The target was a cupin domain-containing protein from Bacteroidota.

Target sequence (residues cited without a prefix): MNLSDIITVADKAVTAKNVLKATGTVTLLQIKKGGILNHHQSQTDAMLVLLSGKAVYEEAERTVVLTKIHDFVQIPAKVTHWVVGDEQSLLLLIQ

Starting antibody Fv (heavy chain H:, light chain L:, each numbered sequentially): VH: QVQLQQSGPGLVKPSGTLSLTCAVSGASITSDVRYSWVRQSPGRGLEWIGGIFYNGFTIYSPSLKSRVTMSVDQPKNQFSLHLTSVTAADTAVYYCARKHQGSEYWGQGTLVTVSS VL: DIQLTQSPSSLSVSVGDRVTITCRASQADSNVVAWYQQKPGKAPKLLLYATDKLQSGVPSRFSGSGSGTDFTLTISSLQPEDFATYYCQHGGPNRFFGGGTKVEIK

In silico complex, binder last:
Amino acid sequence: MNLSDIITVADKAVTAKNVLKATGTVTLLQIKKGGILNHHQSQTDAMLVLLSGKAVYEEAERTVVLTKIHDFVQIPAKVTHWVVGDEQSLLLLIQ
Amino acid sequence: QVQLQQSGPGLVKPSGTLSLTCAVSGASITSDVRYSWVRQSPGRGLEWIGGIFYNGFTIYSPSLKSRVTMSVDQPKNQFSLHLTSVTAADTAVYYCARKHQGSEYWGQGTLVTVSS
Amino acid sequence: DIQLTQSPSSLSVSVGDRVTITCRASQADSNVVAWYQQKPGKAPKLLLYATDKLQSGVPSRFSGSGSGTDFTLTISSLQPEDFATYYCQHGGPNRFFGGGTKVEIK
Repeated sequence: MNLSDIITVADKAVTAKNVLKATGTVTLLQIKKGGILNHHQSQTDAMLVLLSGKAVYEEAERTVVLTKIHDFVQIPAKVTHWVVGDEQSLLLLIQ
Repeated sequence: QVQLQQSGPGLVKPSGTLSLTCAVSGASITSDVRYSWVRQSPGRGLEWIGGIFYNGFTIYSPSLKSRVTMSVDQPKNQFSLHLTSVTAADTAVYYCARKHQGSEYWGQGTLVTVSS
Repeated sequence: DIQLTQSPSSLSVSVGDRVTITCRASQADSNVVAWYQQKPGKAPKLLLYATDKLQSGVPSRFSGSGSGTDFTLTISSLQPEDFATYYCQHGGPNRFFGGGTKVEIK
């Protein structure tokens, strides 16, 4: 199976689908160019991995520009952050 | 020590283009920094114009998005603001800013007057 | 888009007073703000970031708190150098400012 086939209709600036439900959660994120996963907090430590495209992760203390496939950022629990697509991007959120 | 030095014309004719440059010294333009432009007029207080990252990606204020562009010149260690179709409402003091790991540095400010 | 409403728009206070300035976000959830001080003819100076974190070199009489929609800047005992205009700024992707609060000598 291919992860790009899981999101077939994307009318919104941000579309999310769960691909595994177990003790933790793995979420596939697609962010269109200029789309914003608006400021929020993760309840647990998380990891965000770039699968394709380019995106910017920011929090109060850090800016991380994700430009290469497999670039990632670790997200501490309870820290407010946001993500913007520089171009259409596919990301894997592990939490 | 990081310093931001602004340059550009202080007078722009109506319908013209406002252009400002911010030169960074004491640090290189890097991937872990947001660069910003902010303006201030008495009628509107502080107004965020937009931000730019080292690779040229931009986030613009929705109210100015149609008239604003920003660019980064990594070799010259500079970033720039262009605002088109200016009117008297664009008369303000313009500031550049650099945020890195909780630290924030501001340019000296440039008064730009839109007048014939 | 998140909008920030500051109150009050101005304060008349005396040295030694406890000053509280509020900033209200138009939408709830995971908001975070920064606070700036600005004196006439000068660039804004960052006081607090991430709602409650004190910037290096800022006196401990400045503190921040809040969550959800409601955020406060507190000056525990106003000093002569604290007469200025104060702004909150949203810490999200769009860095909108509040309208400002002018703190004046009574």

All structures and effects were computed, and none was measured by experiment.

Once H:V33->S/L:P93->A was introduced, the Fv became a weaker predicted binder, and the starting design remained the baseline. H:V33 had only grazed T63, while L:P93 in CDR-L3 had rested against I36 and W82. Both substitutions removed nonpolar surface, but the variant could not be placed reliably, leaving the cause open.

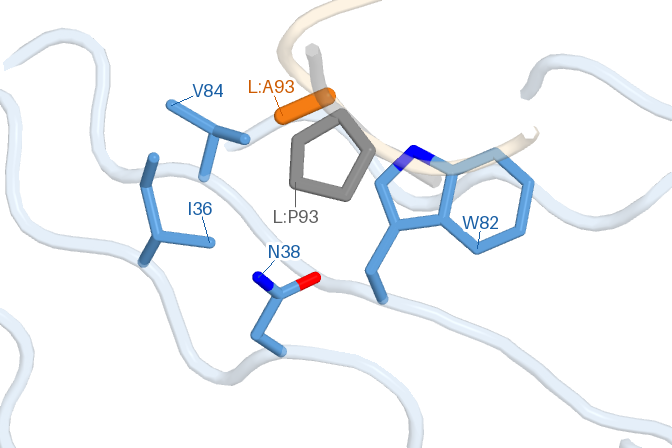
L:P93->A near I36, W82 and V84, with the old side chain gray, the new one orange and target residues blue. Throughout, dashed lines are the polar contacts of just the one model drawn; only those that persist from model to model count as bonds in the text.

In this model, H:Q101->G/L:G91->Y/L:P93->A appeared to improve binding, and the variant became the baseline. L:G91 had skimmed W82; tyrosine lay against both A60 and W82, and its backbone hydrogen-bonded to H39. L:A93 kept only I36, and position H:101 stayed marginal. L:Y49 gained a hydrogen bond to E61, while light-chain contacts with H39 and H40 were lost elsewhere. The added aromatic surface plausibly helped, though it was not tested alone.

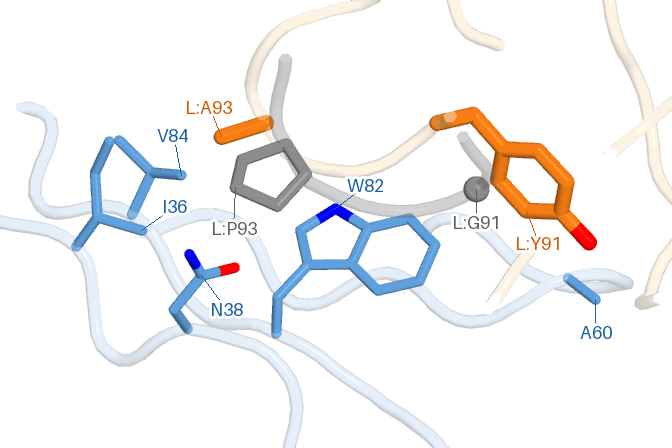
L:P93->A and L:G91->Y with I36, A60, W82 and V84.

L:Y49->K/L:K53->D was evaluated. Predicted verdict: a large loss. Framework residue L:Y49 had covered A60 and E61 and hydrogen-bonded to the latter, whereas L:K53 had no stable contact in the baseline. No dependable pose emerged. Losing the ring and placing an acid near E61 could each have hurt.

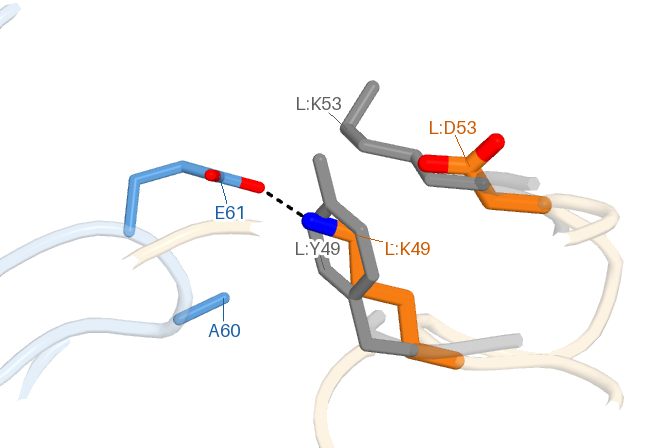
L:Y49->K and L:K53->D beside A60 and E61.

H:S31->H/H:F57->N/L:Y91->S, compared with the baseline, produced much looser predicted binding. H:S31 had been peripheral, but H:F57 in CDR-H2 had covered V56, V84, G85 and D86, and L:Y91 had spanned A60 and W82. The complex became uncertain, perhaps because small polar residues could not replace the two rings.

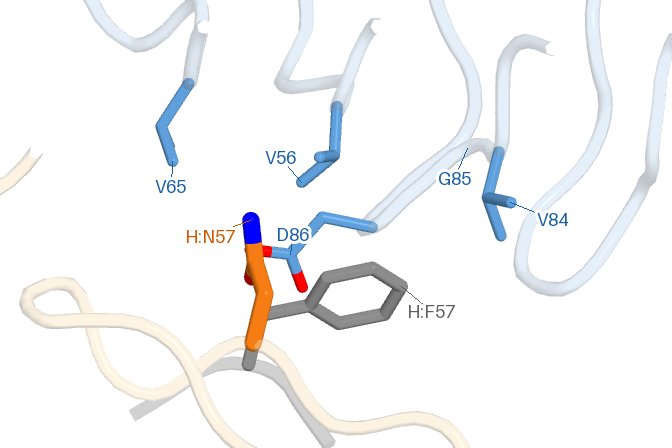
H:F57->N near V56, V84, G85 and D86, with the variant overlaid on the earlier pose.

With H:I59->A/L:H90->Y/L:G92->N introduced, the Fv became a far weaker predicted binder. H:I59 had made hydrophobic contact with V84; L:H90 and L:G92 had only brushed H39, the glycine also W82. No reliable placement was found. Lost coverage of V84 and crowding in CDR-L3 were both possible causes.

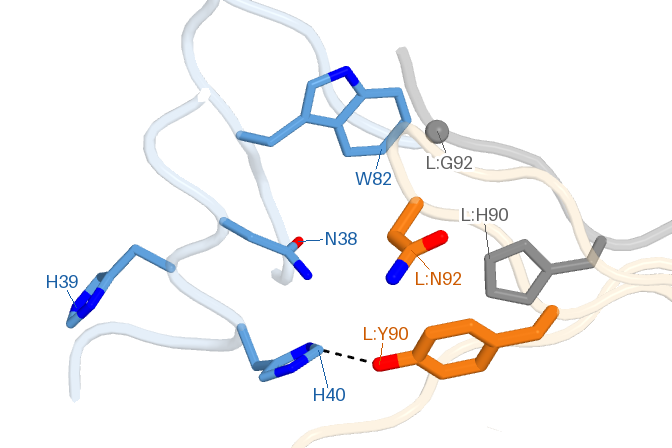
L:G92->N and L:H90->Y near H39, H40 and W82.

In the model, H:D32->S/L:Y49->E left the Fv much worse at binding, with no trustworthy pose. H:D32 had been only lightly in contact with T63. Glutamate at L:49 would put like charge beside E61, but the earlier lysine variant had also fared badly, suggesting that the tyrosine itself mattered beyond charge.

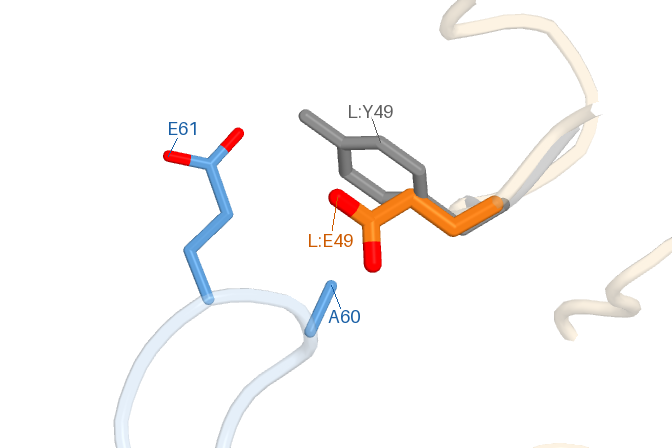
L:Y49->E beside A60 and E61, with the variant overlaid on the earlier pose.

H:Y54->E/L:R95->Y was assessed. Predicted verdict: about neutral, so the baseline stood. H:Y54 had leaned on V65 and L:R95 had formed a salt bridge with E58; neither replacement held a steady contact. Both interactions seemed dispensable here, possibly because H:F53 also covered V65 and H:R34 also paired with E58.

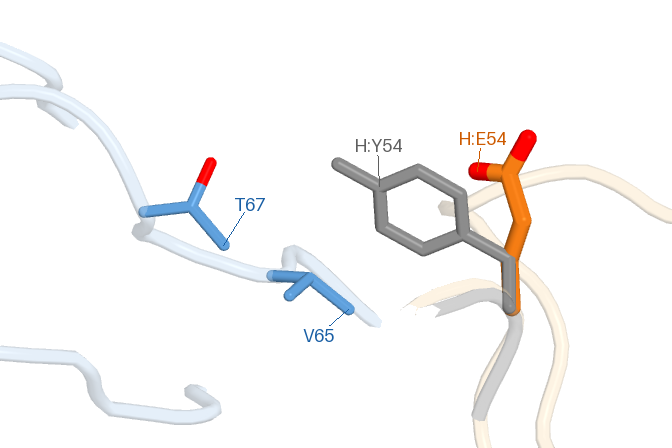
H:Y54->E near V65 and T67.

Against the baseline, H:F57->R/H:G101->R/H:G102->P/L:D29->E gave far looser predicted binding and an unresolved pose. The two CDR-H3 glycines had skirted E61, and L:D29 had grazed H39. Arginine at H:57 would bring charge onto the valines that phenylalanine had covered, and proline could have strained CDR-H3, but the effects were inseparable.

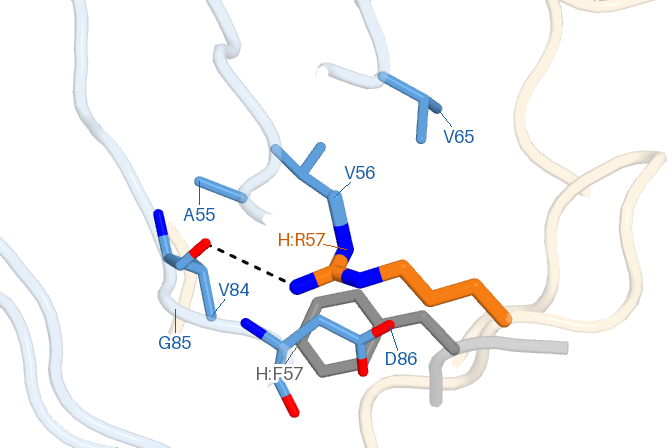
H:F57->R near V56, V84, G85 and D86.

Once H:R34->Y/H:Y54->V/H:G101->S was introduced, predicted binding became much weaker, and the Fv could not be positioned with confidence. H:R34 in CDR-H1 had been salt-bridged to E58, which tyrosine could not reproduce. Since H:Y54 had already seemed replaceable and H:G101 made little contact, the lost charge pair was the leading suspect.

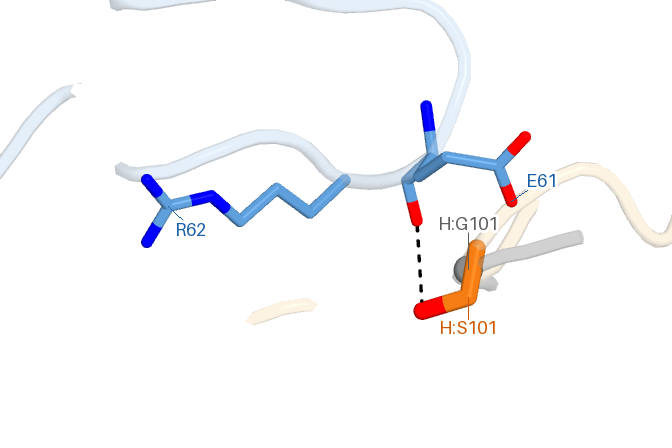
H:G101->S beside E61 and R62.

In this model, L:S30->L/L:N94->F made the Fv far better at binding, and the variant became the baseline. Serine in CDR-L1 had held no stable contact; leucine nestled against H39, H40 and T80, with a backbone hydrogen bond to T80. Phenylalanine turned a glancing contact with I36 into close packing. The added hydrophobic burial apparently outweighed losing the salt bridge from L:R95 to E58.

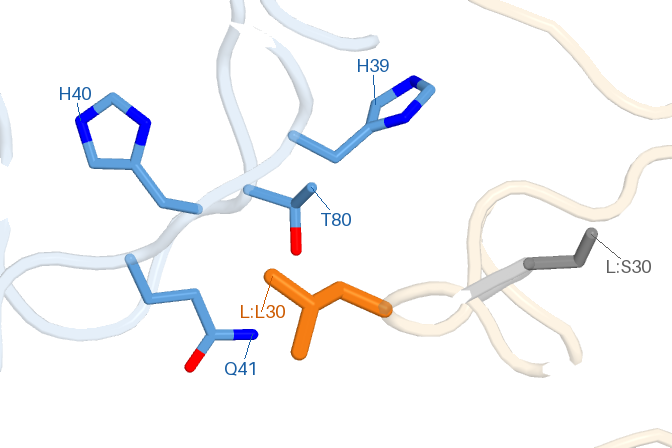
L:S30->L with H39, H40, Q41 and T80, the old binder overlaid on the new pose.

H:T30->S/H:V33->S/H:G102->A/L:N31->D was evaluated. Predicted verdict: a gain, carried forward as the baseline. L:D31 hydrogen-bonded to T80, where asparagine had made no lasting contact. H:S30 stayed off the target, H:S33 still grazed T63, and H:A102 brushed A60 and E61. H:S31 took over from H:D32 against V65 and added a backbone-to-backbone hydrogen bond, suggesting that CDR-H1 had settled against that strand. Both substitutions of the first variant had now proved acceptable in other company.

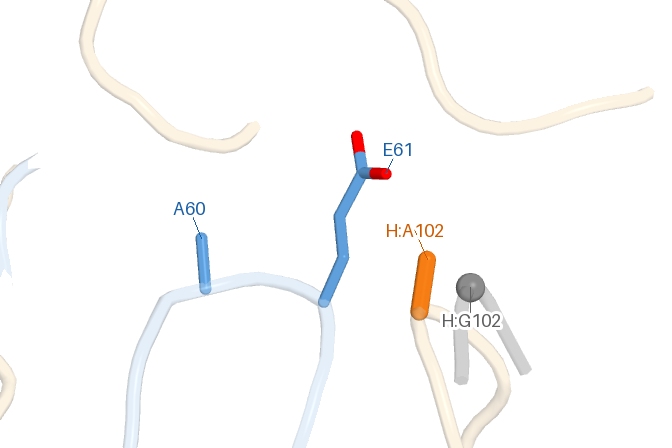
H:G102->A beside A60 and E61.

L:V32->T/L:R95->H, relative to the baseline, produced looser predicted binding. Threonine kept valine's contacts with H39 and T80 and added a hydrogen bond to H39. L:L30 and L:H90 also gained contacts, but L:D29 lost H39 and L:D31 lost T80. Histidine gave up the E58 salt bridge, which L:R95 had regained in the baseline. As that bridge had been expendable before, the CDR-L1 rearrangement may have mattered more.

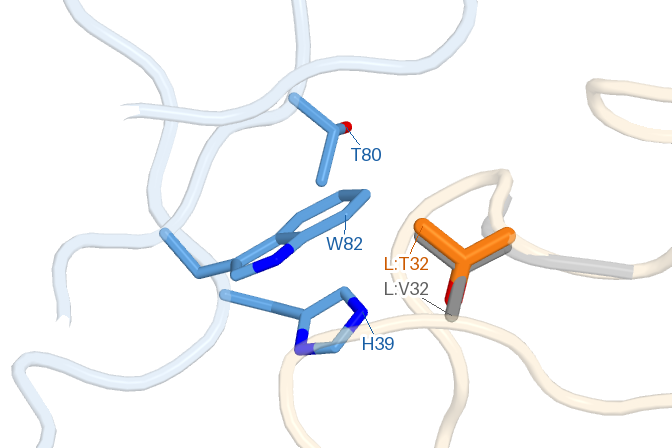
L:V32->T with H39, T80 and W82.

With H:D32->N/H:S33->D/L:L30->M/L:G92->Q in place, the Fv became a much weaker predicted binder. Both heavy-chain positions stayed at the fringe of T63. L:Q92 engaged H39 and W82 through packing and hydrogen bonds, where glycine had scarcely reached them. Methionine, however, only skimmed the patch that L:L30 had filled, so the loss may have reflected a poorer fit of the flexible, unbranched side chain.

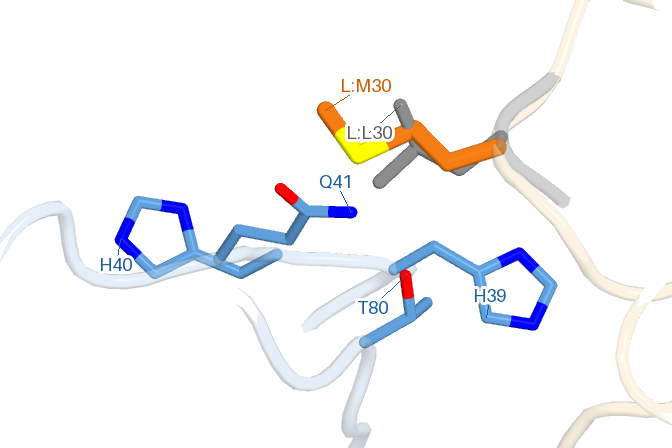
L:L30->M with H39, H40, Q41 and T80.

In the model, H:D32->T/H:G101->N/L:L30->Q appeared to leave the Fv worse at binding. The heavy-chain positions remained marginal. Glutamine retained H39 and T80 and hydrogen-bonded to Q41, but lost H40, while L:D31 lost its bond to T80. An extra polar contact again seemed a poor exchange for leucine's fit.

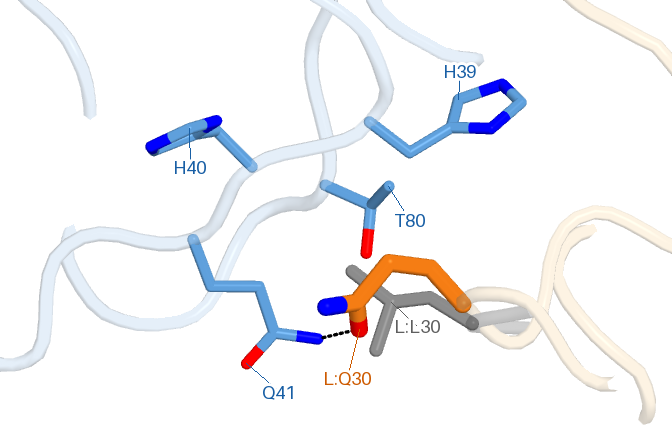
L:L30->Q with H39, H40, Q41 and T80.

H:S33->R/H:F53->Y/H:F57->Y was assessed. Predicted verdict: a large loss. H:R33 reached the E61 backbone with a hydrogen bond, but H:Y53 lost E58. H:Y57 left V56, V84 and G85 for K54, V65 and T67, hydrogen-bonding to D86. H:S31 lost its hold on V65, and H:N55 its bond to D86. The added hydroxyls may have suited this largely nonpolar strand surface poorly, although the arginine could also have disturbed CDR-H1.

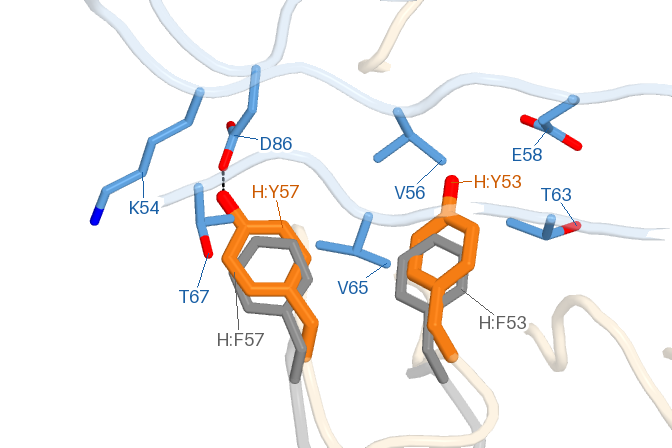
H:F57->Y and H:F53->Y with K54, V56, E58, V65, T67 and D86, the old binder overlaid on the new pose.

H:I59->L/L:V32->A/L:A93->P, compared with the baseline, gave much looser predicted binding. Restored proline added W82 and V84 to alanine's contact with I36. However, H:L59 only grazed V84, which isoleucine had covered, and T80 was lost by both L:A32 and L:L30. The two β-branched residues seemed to have supplied a fit for which proline could not compensate.

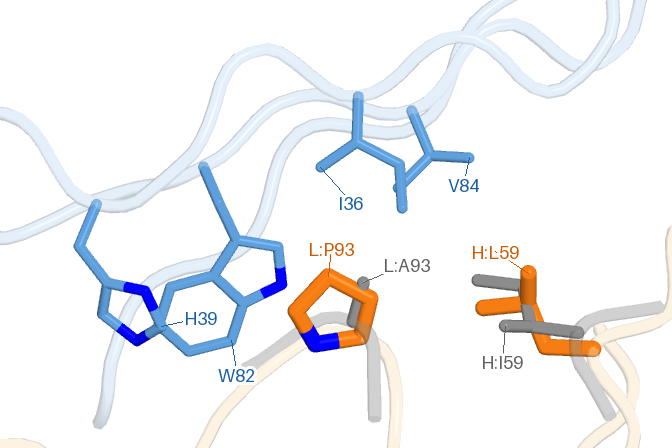
L:A93->P and H:I59->L with I36, H39, W82 and V84.

Once H:F53->M/L:Y49->W/L:G92->A was introduced, the Fv became a far weaker predicted binder with no credible pose. H:F53 had spanned V56, E58, T63 and V65, and methionine lacked its flat ring. Tryptophan lacked the hydroxyl of L:Y49 beside E61, and alanine added bulk near H39 and W82. No single cause could be assigned.

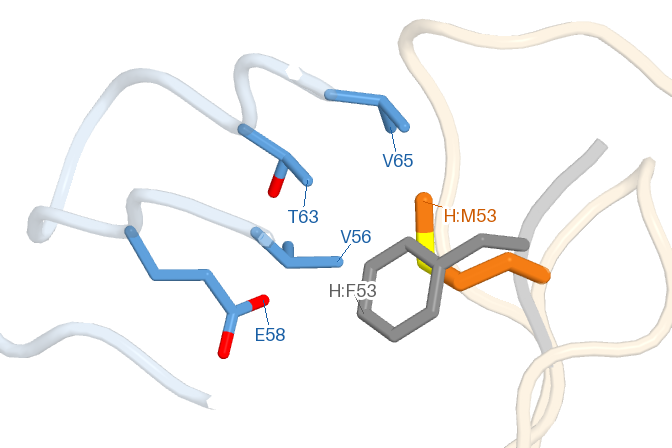
H:F53->M with V56, E58, T63 and V65.

The best design was the baseline established by H:T30->S/H:V33->S/H:G102->A/L:N31->D, which also carried H:Q101->G/L:G91->Y/L:P93->A and L:S30->L/L:N94->F. It had a confidently modelled interface and was predicted to bind far better than the starting Fv.

Final sequence: VH: QVQLQQSGPGLVKPSGTLSLTCAVSGASISSDSRYSWVRQSPGRGLEWIGGIFYNGFTIYSPSLKSRVTMSVDQPKNQFSLHLTSVTAADTAVYYCARKHGASEYWGQGTLVTVSS VL: DIQLTQSPSSLSVSVGDRVTITCRASQADLDVVAWYQQKPGKAPKLLLYATDKLQSGVPSRFSGSGSGTDFTLTISSLQPEDFATYYCQHYGAFRFFGGGTKVEIK

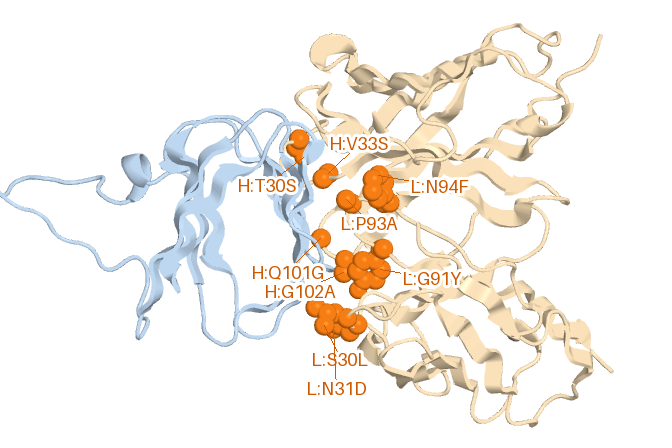
The final complex, with the target pale blue, the binder pale orange and side chains that differ from the start as orange spheres.

Although substitutions were always tested in groups, the predictions favored well-fitted hydrophobic coverage of several patches. On the heavy chain, this meant phenylalanines at H:53 and H:57 and isoleucine at H:59 over V56, V65 and V84. On the light chain, it meant leucine at L:30 and valine at L:32 against H39 and T80, tyrosine at L:91 across A60 and W82, and phenylalanine at L:94 against I36. The favored polar partners were H:R34 for E58, L:Y49 for E61, L:D31 for T80 and the H:S31 backbone for V65, with H:K99 and H:N55 bonding to the A60 backbone and D86. H:Y54 and L:R95 appeared more negotiable. The predictions disfavored variants that replaced L:Y49 or L:G92, put polar groups at H:53 or H:57, reshaped the aliphatic residues at H:59, L:30 or L:32, or gained a hydrogen bond at the expense of close packing.